Substitutions in a minibinder against a CBS domain-containing protein

The starting design is a helical minibinder of 64 residues, modelled against a CBS domain-containing protein.

Target: MRVSEGMSSLVLMIGPGHTLRQAARLMAARKVGAAVVHDADSQGYGILTERDILRSIAAEQDPDVEIAGDHLTRDVVFADPAWSLDDAAAAMLRGGFRHLIVTSGGGVAGILSMRDVVRCWSDQHITV

Starting design: MSEEAREKRNLILMLQLFIMDEKEDNDADSEAIKQLKKYLRKLKSGEASKEDVKKYLKGYLESQ

A model of the two together, with the target as the first chain:
């Protein structure tokens, strides 16, 4: 099975200046657990997750003040749609990250999460 | 690689991914982490079958 078959093509894209409340509202509306953060100035791509927002709230920070650029994961790994899911899973384990940004034709084609990998394997390999 | 060997490798990877996920929010001594590590060890050693691990993972996923 390939990354293209397991990835989410419903990619929420936000800027680094979005507040955590704005990001949370967009994630809830789109029913996604992560957003790709694109900083055209210097940093390329990062990922902001529901877990990042939860940690900020648990630290008693104000979600109307805190911004995506200060809470994102910057050490992102890019995947090709043609990669195997096995290789994607191994990359997540080696790097300790839960998401890969899938690129095709110079742009973001999708996000692959650890959950997506497990879901695809469960559908193929875990039967009742 | 055979289909059976690939399936075993995928179950190992799946158990490792769930352990990583549980550690994000739980300490290393949590019951969920202990059970996941037990099945990982037993699958690698052959003490548990692939079917035993699949059954456990089905129950684990349903509890999420």
């Amino acid at each position: 099975m390939r990354v293209s078959e397991g990835m989410s093509s419903l990619v929420l894209m936000i800027g680094p200046g979005h507040t955590l409340r704005q990001a949370a509202r967009l994630m809830a509306a789109r029913k996604v657990g992560a957003a790709v953060v694109h900083d055209a100035d210097s940093q390329g791509y990062g990922i902001l997750t529901e877990r990042d927002i939860l940690r900020s709230i648990a630290a008693e920070q104000d979600p109307d003040v805190e911004i995506a650029g200060d809470h994102l994961t910057r050490d992102v790994v890019f995947a090709d749609p043609a990669w195997s899911l096995d290789d994607a899973a191994a990359a997540m384990l080696r790097g300790g990250f839960r998401h890969l940004i899938v690129t095709s034709g110079g742009g973001v084609a999708g996000i692959l999460s650890m959950r997506d990998v497990v879901r695809c394997w469960s559908d193929q390999h875990i039967t009742v | 690689m055979s289909e059976e060997a690939r399936e075993k490798r995928n179950l190992i990877l799946m158990l490792q991914l769930f352990i990583m996920d549980e550690k994000e929010d739980n300490d290393a001594d949590s019951e969920a982490i202990k059970q996941l590590k037990k099945y990982l060890r037993k699958l690698k050693s052959g003490e548990a079958s692939k079917e035993d691990v699949k059954k456990y993972l089905k129950g684990y996923l349903e509890s999420q």

Helix 1 of the binder makes most of the contacts. Its R9 forms a salt bridge with target D86, its middle lies against target L93, M114, V118 and W121, and its D21, E24 and D25 meet a cluster of target arginines, R51, R55 and R98. From helix 3, binder L57 touches target I126.

All structures and binding effects described here are inferred by computation, not measured. Each trial makes substitutions in the reference, the best binder so far, and is compared with it.

1. E7->K leaves predicted binding about the same. The glutamate only grazes target H125, which may explain the indifference, but the variant cannot be placed with confidence, so the lysine's contacts are unknown. The starting design remains the reference.

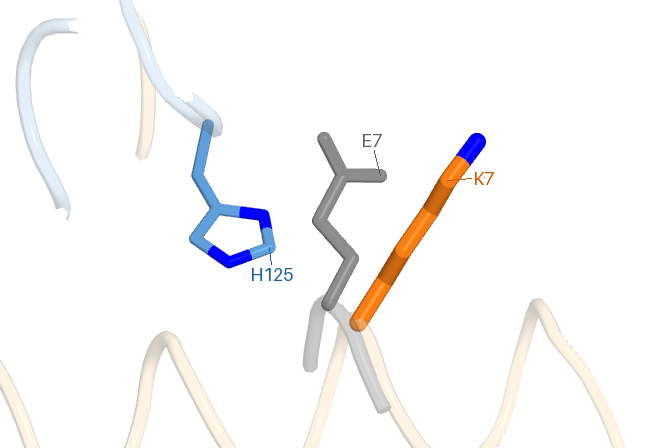
E7->K beside target H125, with the old side chain in gray, the new one in orange and target residues in blue. The close-ups each come from a single predicted structure, whose polar contacts are dashed; the text counts only contacts that most of the models share.

2. L13->Y/D21->E is predicted to bind far more tightly and becomes the reference. Where leucine touched only target W121, the larger tyrosine also covers D86, A89 and L93. Glutamate, one carbon longer than aspartate, keeps the salt bridges to target R51 and R98 and adds R115. Both changes look useful, but this trial cannot divide the credit.

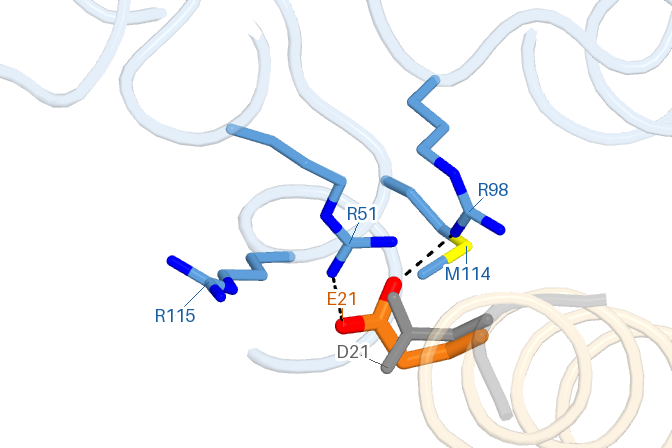
D21->E with target R51, R98, M114 and R115.

3. L57->V is expected to reduce affinity sharply and is dropped. Leucine rests against target I126, and the shorter valine may fail to reach it or may support helix 3 less well. No reliable pose emerges to settle the matter.

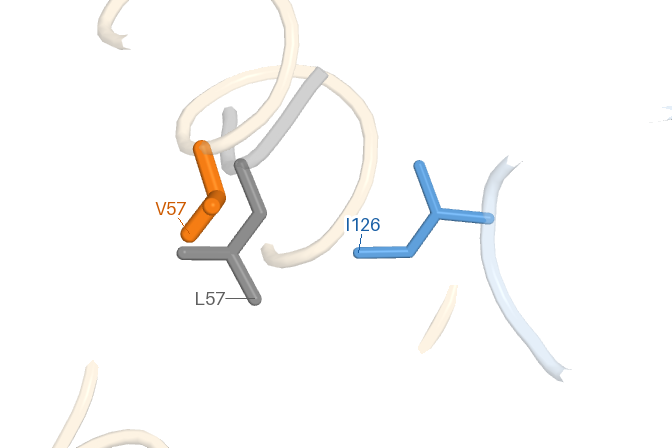
L57->V near target I126, with the variant laid onto the earlier design's pose.

4. With E7->Q/K54->Q, the binder is predicted to bind much more weakly, and the reference stands. Binder E7 lies against target H125, while K54 brushes H125 and I126. Both lose their charge, but these modest contacts and the variant's uncertain placement leave the large loss unexplained.

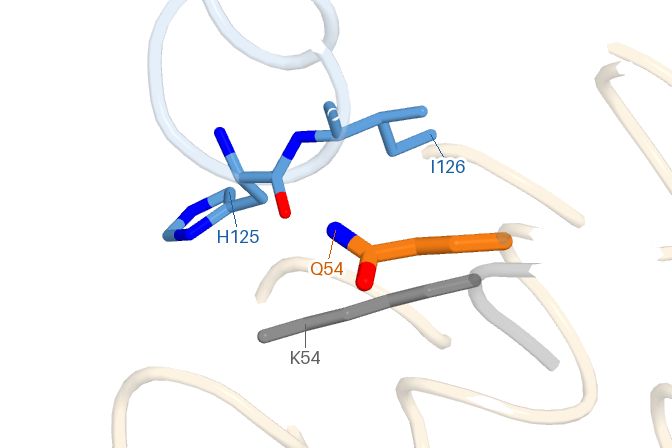
K54->Q near target H125 and I126, with the variant superimposed on the earlier design's pose.

5. E24->D/L61->M is expected to enhance affinity, and both substitutions are carried forward. The shorter aspartate keeps its salt bridge to target R98 but gives up R51 and R55. Flexible methionine retains leucine's contact with target I126 and adds S122, while binder L17 and F18 gain target M92 and M114, respectively. Better packing may outweigh the lost charge pairs, though neither substitution is tested alone.

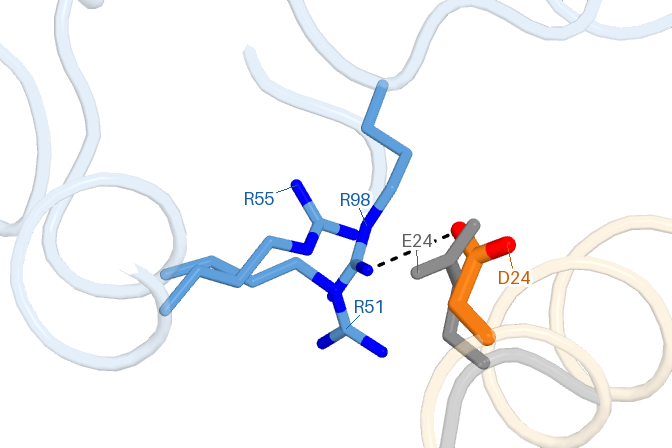
E24->D with target R51, R55 and R98.

6. E21->D makes no appreciable difference to predicted affinity, so glutamate stays. Aspartate trades the salt bridge with target R115 for one with R51 and keeps R98 and M114. With arginines on several sides, either acid apparently finds partners. This also suggests that tyrosine supplied much of the gain in trial 2.

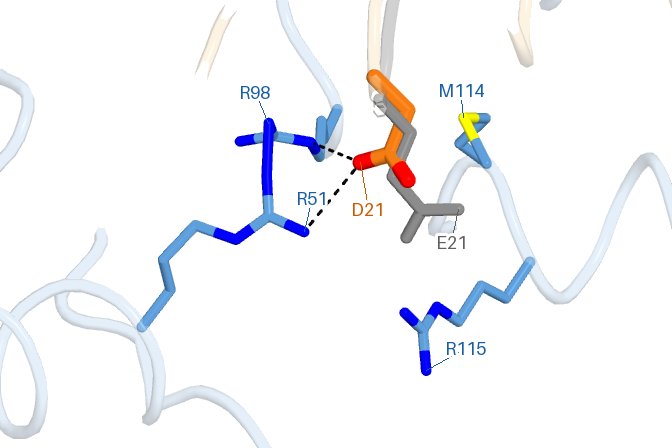
E21->D among target R51, R98, M114 and R115.

7. E21->K is predicted to bind far more weakly and is rejected. Lysine still touches target M114, but the salt bridges to R98 and R115 disappear. A positive charge among these arginines probably replaces attraction with repulsion.

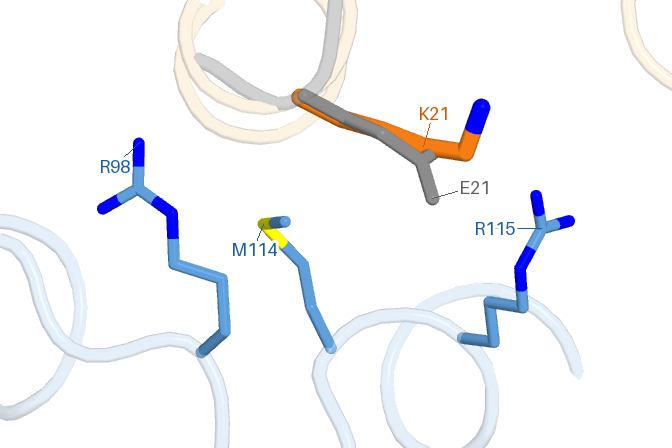
E21->K with target R98, M114 and R115.

8. For Y13->E, a large drop in affinity is expected, and tyrosine is retained. Its ring lies on target A89, L93 and W121, a nonpolar patch where burying a carboxylate would be costly, especially near acidic D86. That explanation is tentative because the variant has no dependable pose.

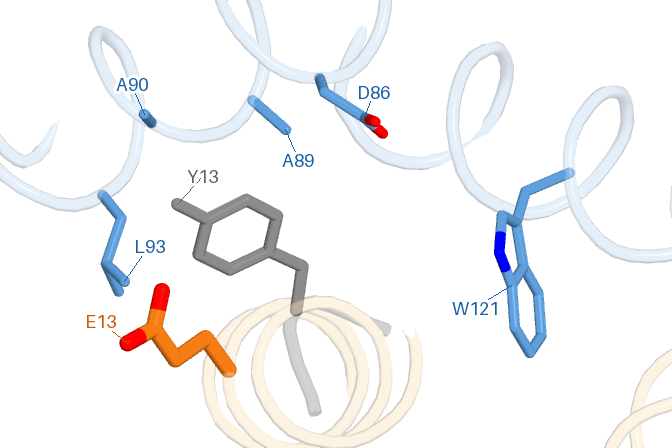
Y13->E with target D86, A89, A90, L93 and W121.

9. E21->Q is expected to reduce affinity, leaving the reference unchanged. Glutamine is about the size of glutamate and still meets target M114, but loses the salt bridges to R98 and R115. Charge seems to matter more than length here: both acids do comparably, the neutral amide does worse, and lysine much worse.

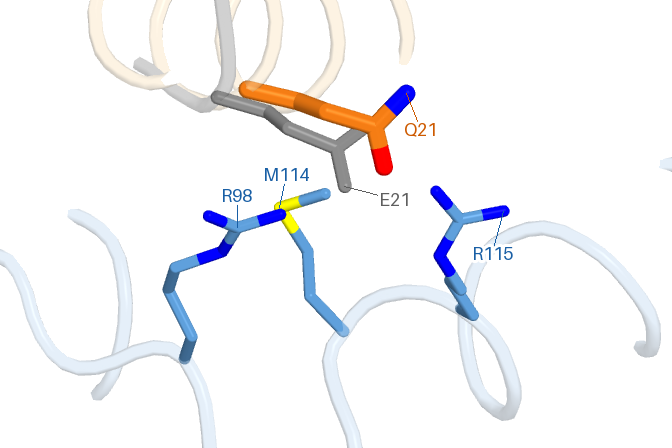
E21->Q beside target R98, M114 and R115.

10. D25->W is predicted to bind about as tightly as the reference and is not adopted. The salt bridge to target R51 gives way to packing of the indole against R51 and L54. The new contact surface may roughly repay the lost charge pair.

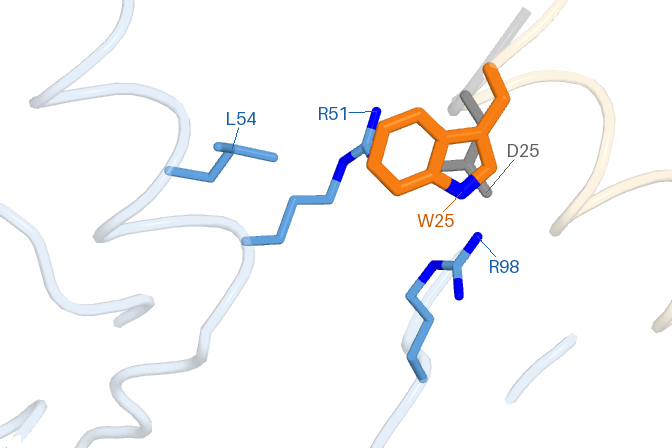
D25->W with target R51, L54 and R98.

11. L57->F brings a steep fall in predicted affinity, so leucine stays. The contact with target I126 cannot be assessed in this variant, whose position is uncertain. Since smaller valine and bulkier phenylalanine both fare badly, the site seems to need leucine's shape, whether for the interface or for the binder's own fold.

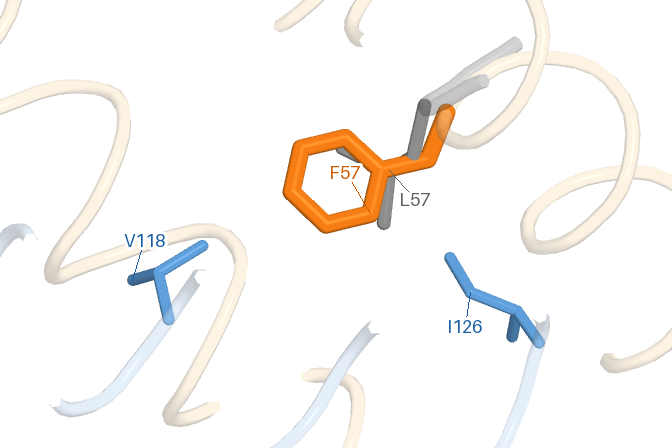
L57->F near target V118 and I126.

12. E7->Q/L17->R is predicted to bind much more weakly and is discarded. Leucine sat against target M92, L93 and M114. Arginine loses M92 and hydrogen-bonds to the backbone of target G96, but brings its charge close to R98. The binder shifts, its R9 parts from target D86, and Q7 loses steady contact with target H125. Arginine is a plausible cause, although E7->Q may contribute.

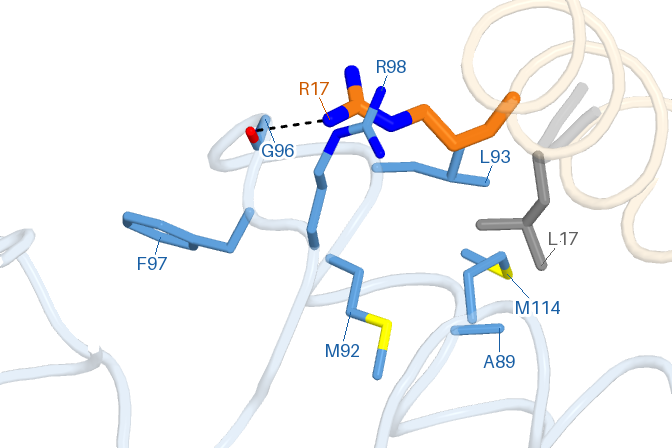
L17->R with target A89, M92, L93, G96, F97, R98 and M114.

13. M20->L is expected to lower affinity, and methionine is kept. Leucine preserves the contact with target G96 and even adds a backbone hydrogen bond to R98, so the contacts do not explain the loss. Unbranched methionine may simply fit this loop better.

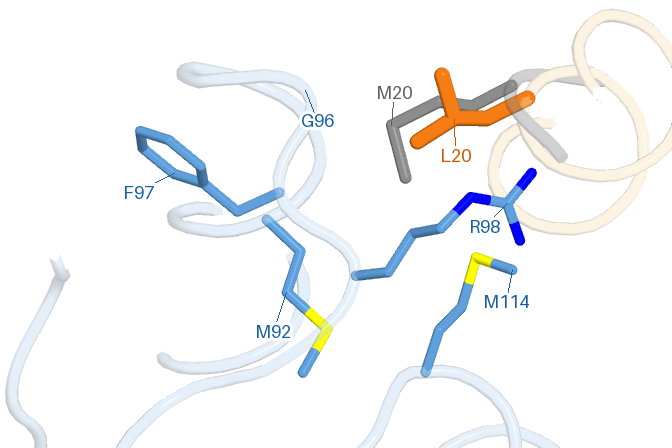
M20->L with target M92, G96, F97, R98 and M114.

14. The pair R9->E/M14->Q is predicted to weaken binding greatly and is set aside. An acid replaces the arginine paired with target D86, and a polar amide replaces the methionine lying on target W121, S122 and I126. Either could be damaging, and no trustworthy pose is available to show what happens.

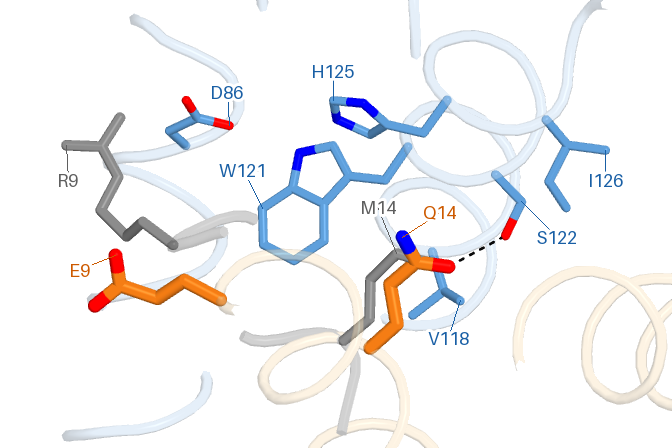
R9->E/M14->Q with target D86, V118, W121, S122, H125 and I126.

15. E7->V/M61->F is expected to reduce affinity substantially, so the reference holds. Valine still touches target H125, but phenylalanine leaves target S122 and I126 for V118 and R119. Binder Y13, L17 and F18 each lose some packing. The rigid ring may unsettle helix 1, though its effect is not separated from valine's.

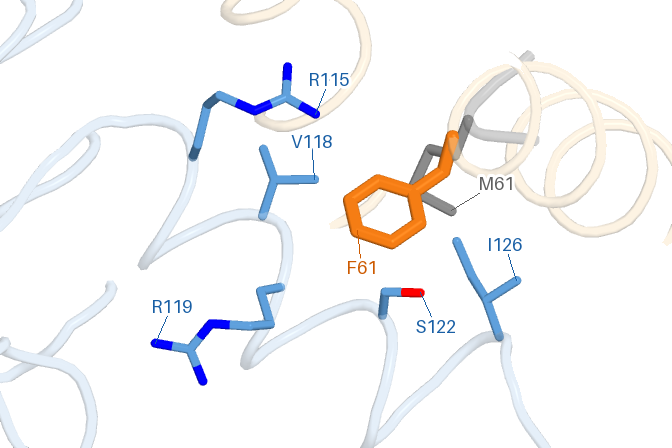
M61->F with target R115, V118, R119, S122 and I126.

16. N10->H is predicted to bind far more tightly, giving a new reference. Asparagine lay against target W121 and hydrogen-bonded to H125. Histidine keeps both interactions, adds a hydrogen bond to target D86 and packs against H125. Its ring offers a flat face and two nitrogens, which probably suits this mix of aromatic and polar neighbours.

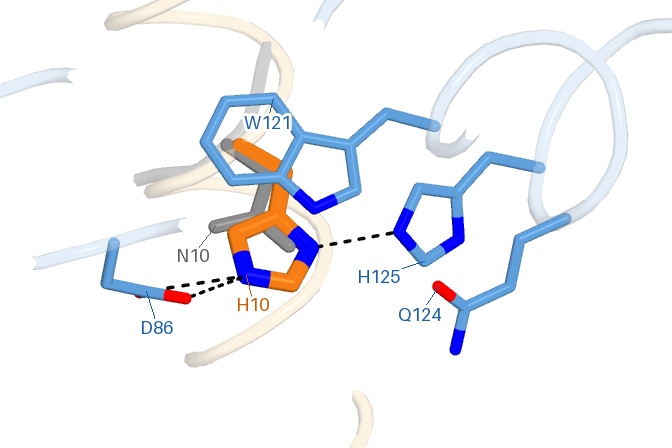
N10->H with target D86, W121, Q124 and H125.

17. Y13->F/F18->Q is predicted to bind more weakly and is not kept. Phenylalanine at 13 preserves tyrosine's contacts and adds target A90, whereas glutamine at 18 loses target M114 and only skims V118. The lost nonpolar packing at 18 is the likelier cause, but the missing tyrosine hydroxyl could matter too.

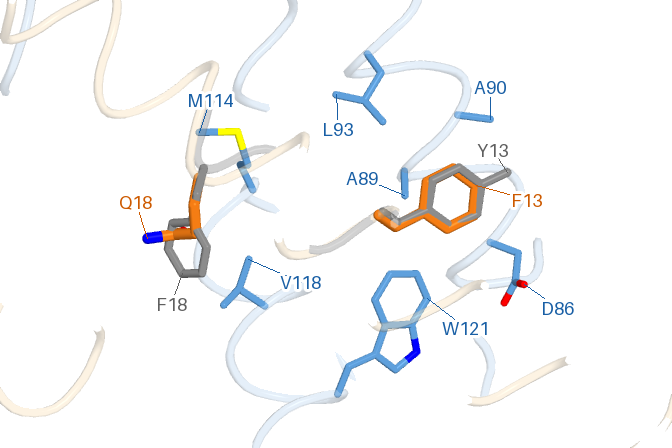
Y13->F/F18->Q with target D86, A89, A90, L93, M114, V118 and W121.

18. With E3->D/L17->Q, expected affinity falls sharply, and the reference is unchanged. Binder E3 hardly reaches target Q124 and H125, while L17 is well seated on target M92, L93 and M114. Suspicion therefore falls on placing a polar amide in that nonpolar site, although the variant's pose is unresolved.

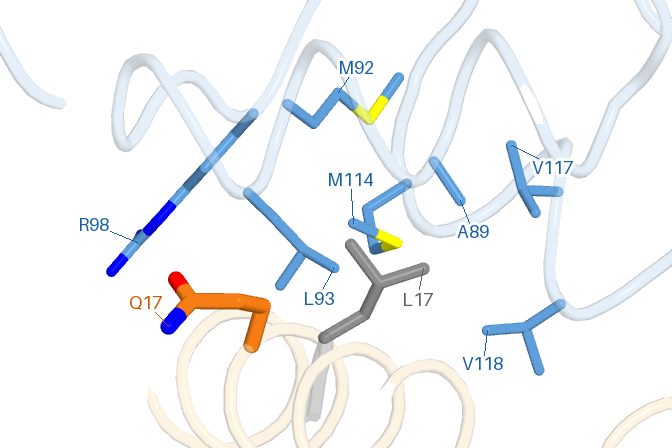
L17->Q with target A89, M92, L93, R98, M114, V117 and V118.

19. R9->L/L17->A is predicted to bind far more weakly and is also rejected. Leucine cannot replace arginine's salt bridge to target D86, and alanine is probably too small to fill the space by target M92, L93 and M114. The complex is not modelled confidently, and either change could be responsible.

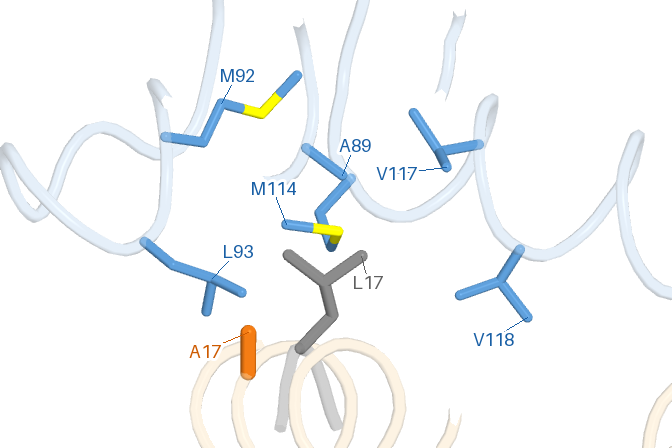
L17->A with target A89, M92, L93, M114, V117 and V118.

The best design overall comes from trial 16 and carries N10->H/L13->Y/D21->E/E24->D/L61->M. It is predicted to bind far more tightly than the starting design, with a confidently modelled interface.

Final design: MSEEAREKRHLIYMLQLFIMEEKDDNDADSEAIKQLKKYLRKLKSGEASKEDVKKYLKGYMESQ

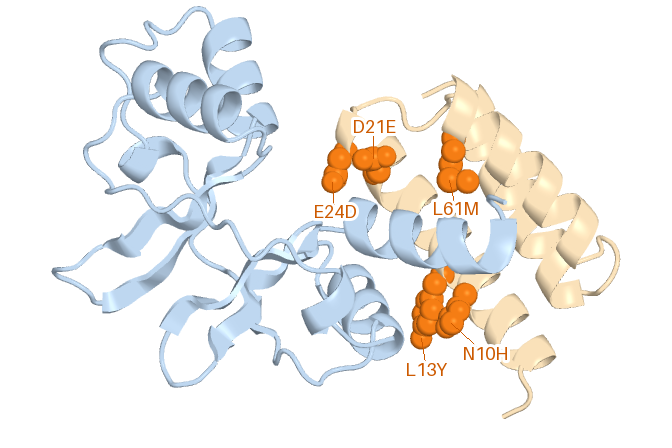
The whole final complex, with the target in pale blue, the binder in pale orange and side chains that differ from the start as orange spheres.

Against this target, the predictions favor a helix with a nonpolar middle and charged ends. Binder position 13 suits an aromatic ring over target A89, L93 and W121. Binder M14, L17 and F18 cover the adjoining surface around target M92, M114 and V118, though the evidence for keeping them comes from paired substitutions. Methionine is preferred to leucine at binder position 20, beside the target's G96 loop.

At one end, the predictions favor histidine at binder position 10, linking target D86, W121 and H125, with binder R9 also paired to D86. At the other, they favor an acid at binder position 21 among the target's arginines. Binder D24 pairs with target R98, while position 25 tolerates either aspartate or tryptophan. On helix 3, the favored design sets L57 and M61 against target I126.

The changes to avoid, by these predictions, are removing or reversing the charge at binder position 21, putting charged or polar side chains into the nonpolar middle, and making position 57 smaller or bulkier. Phenylalanine at 61 is also suspect.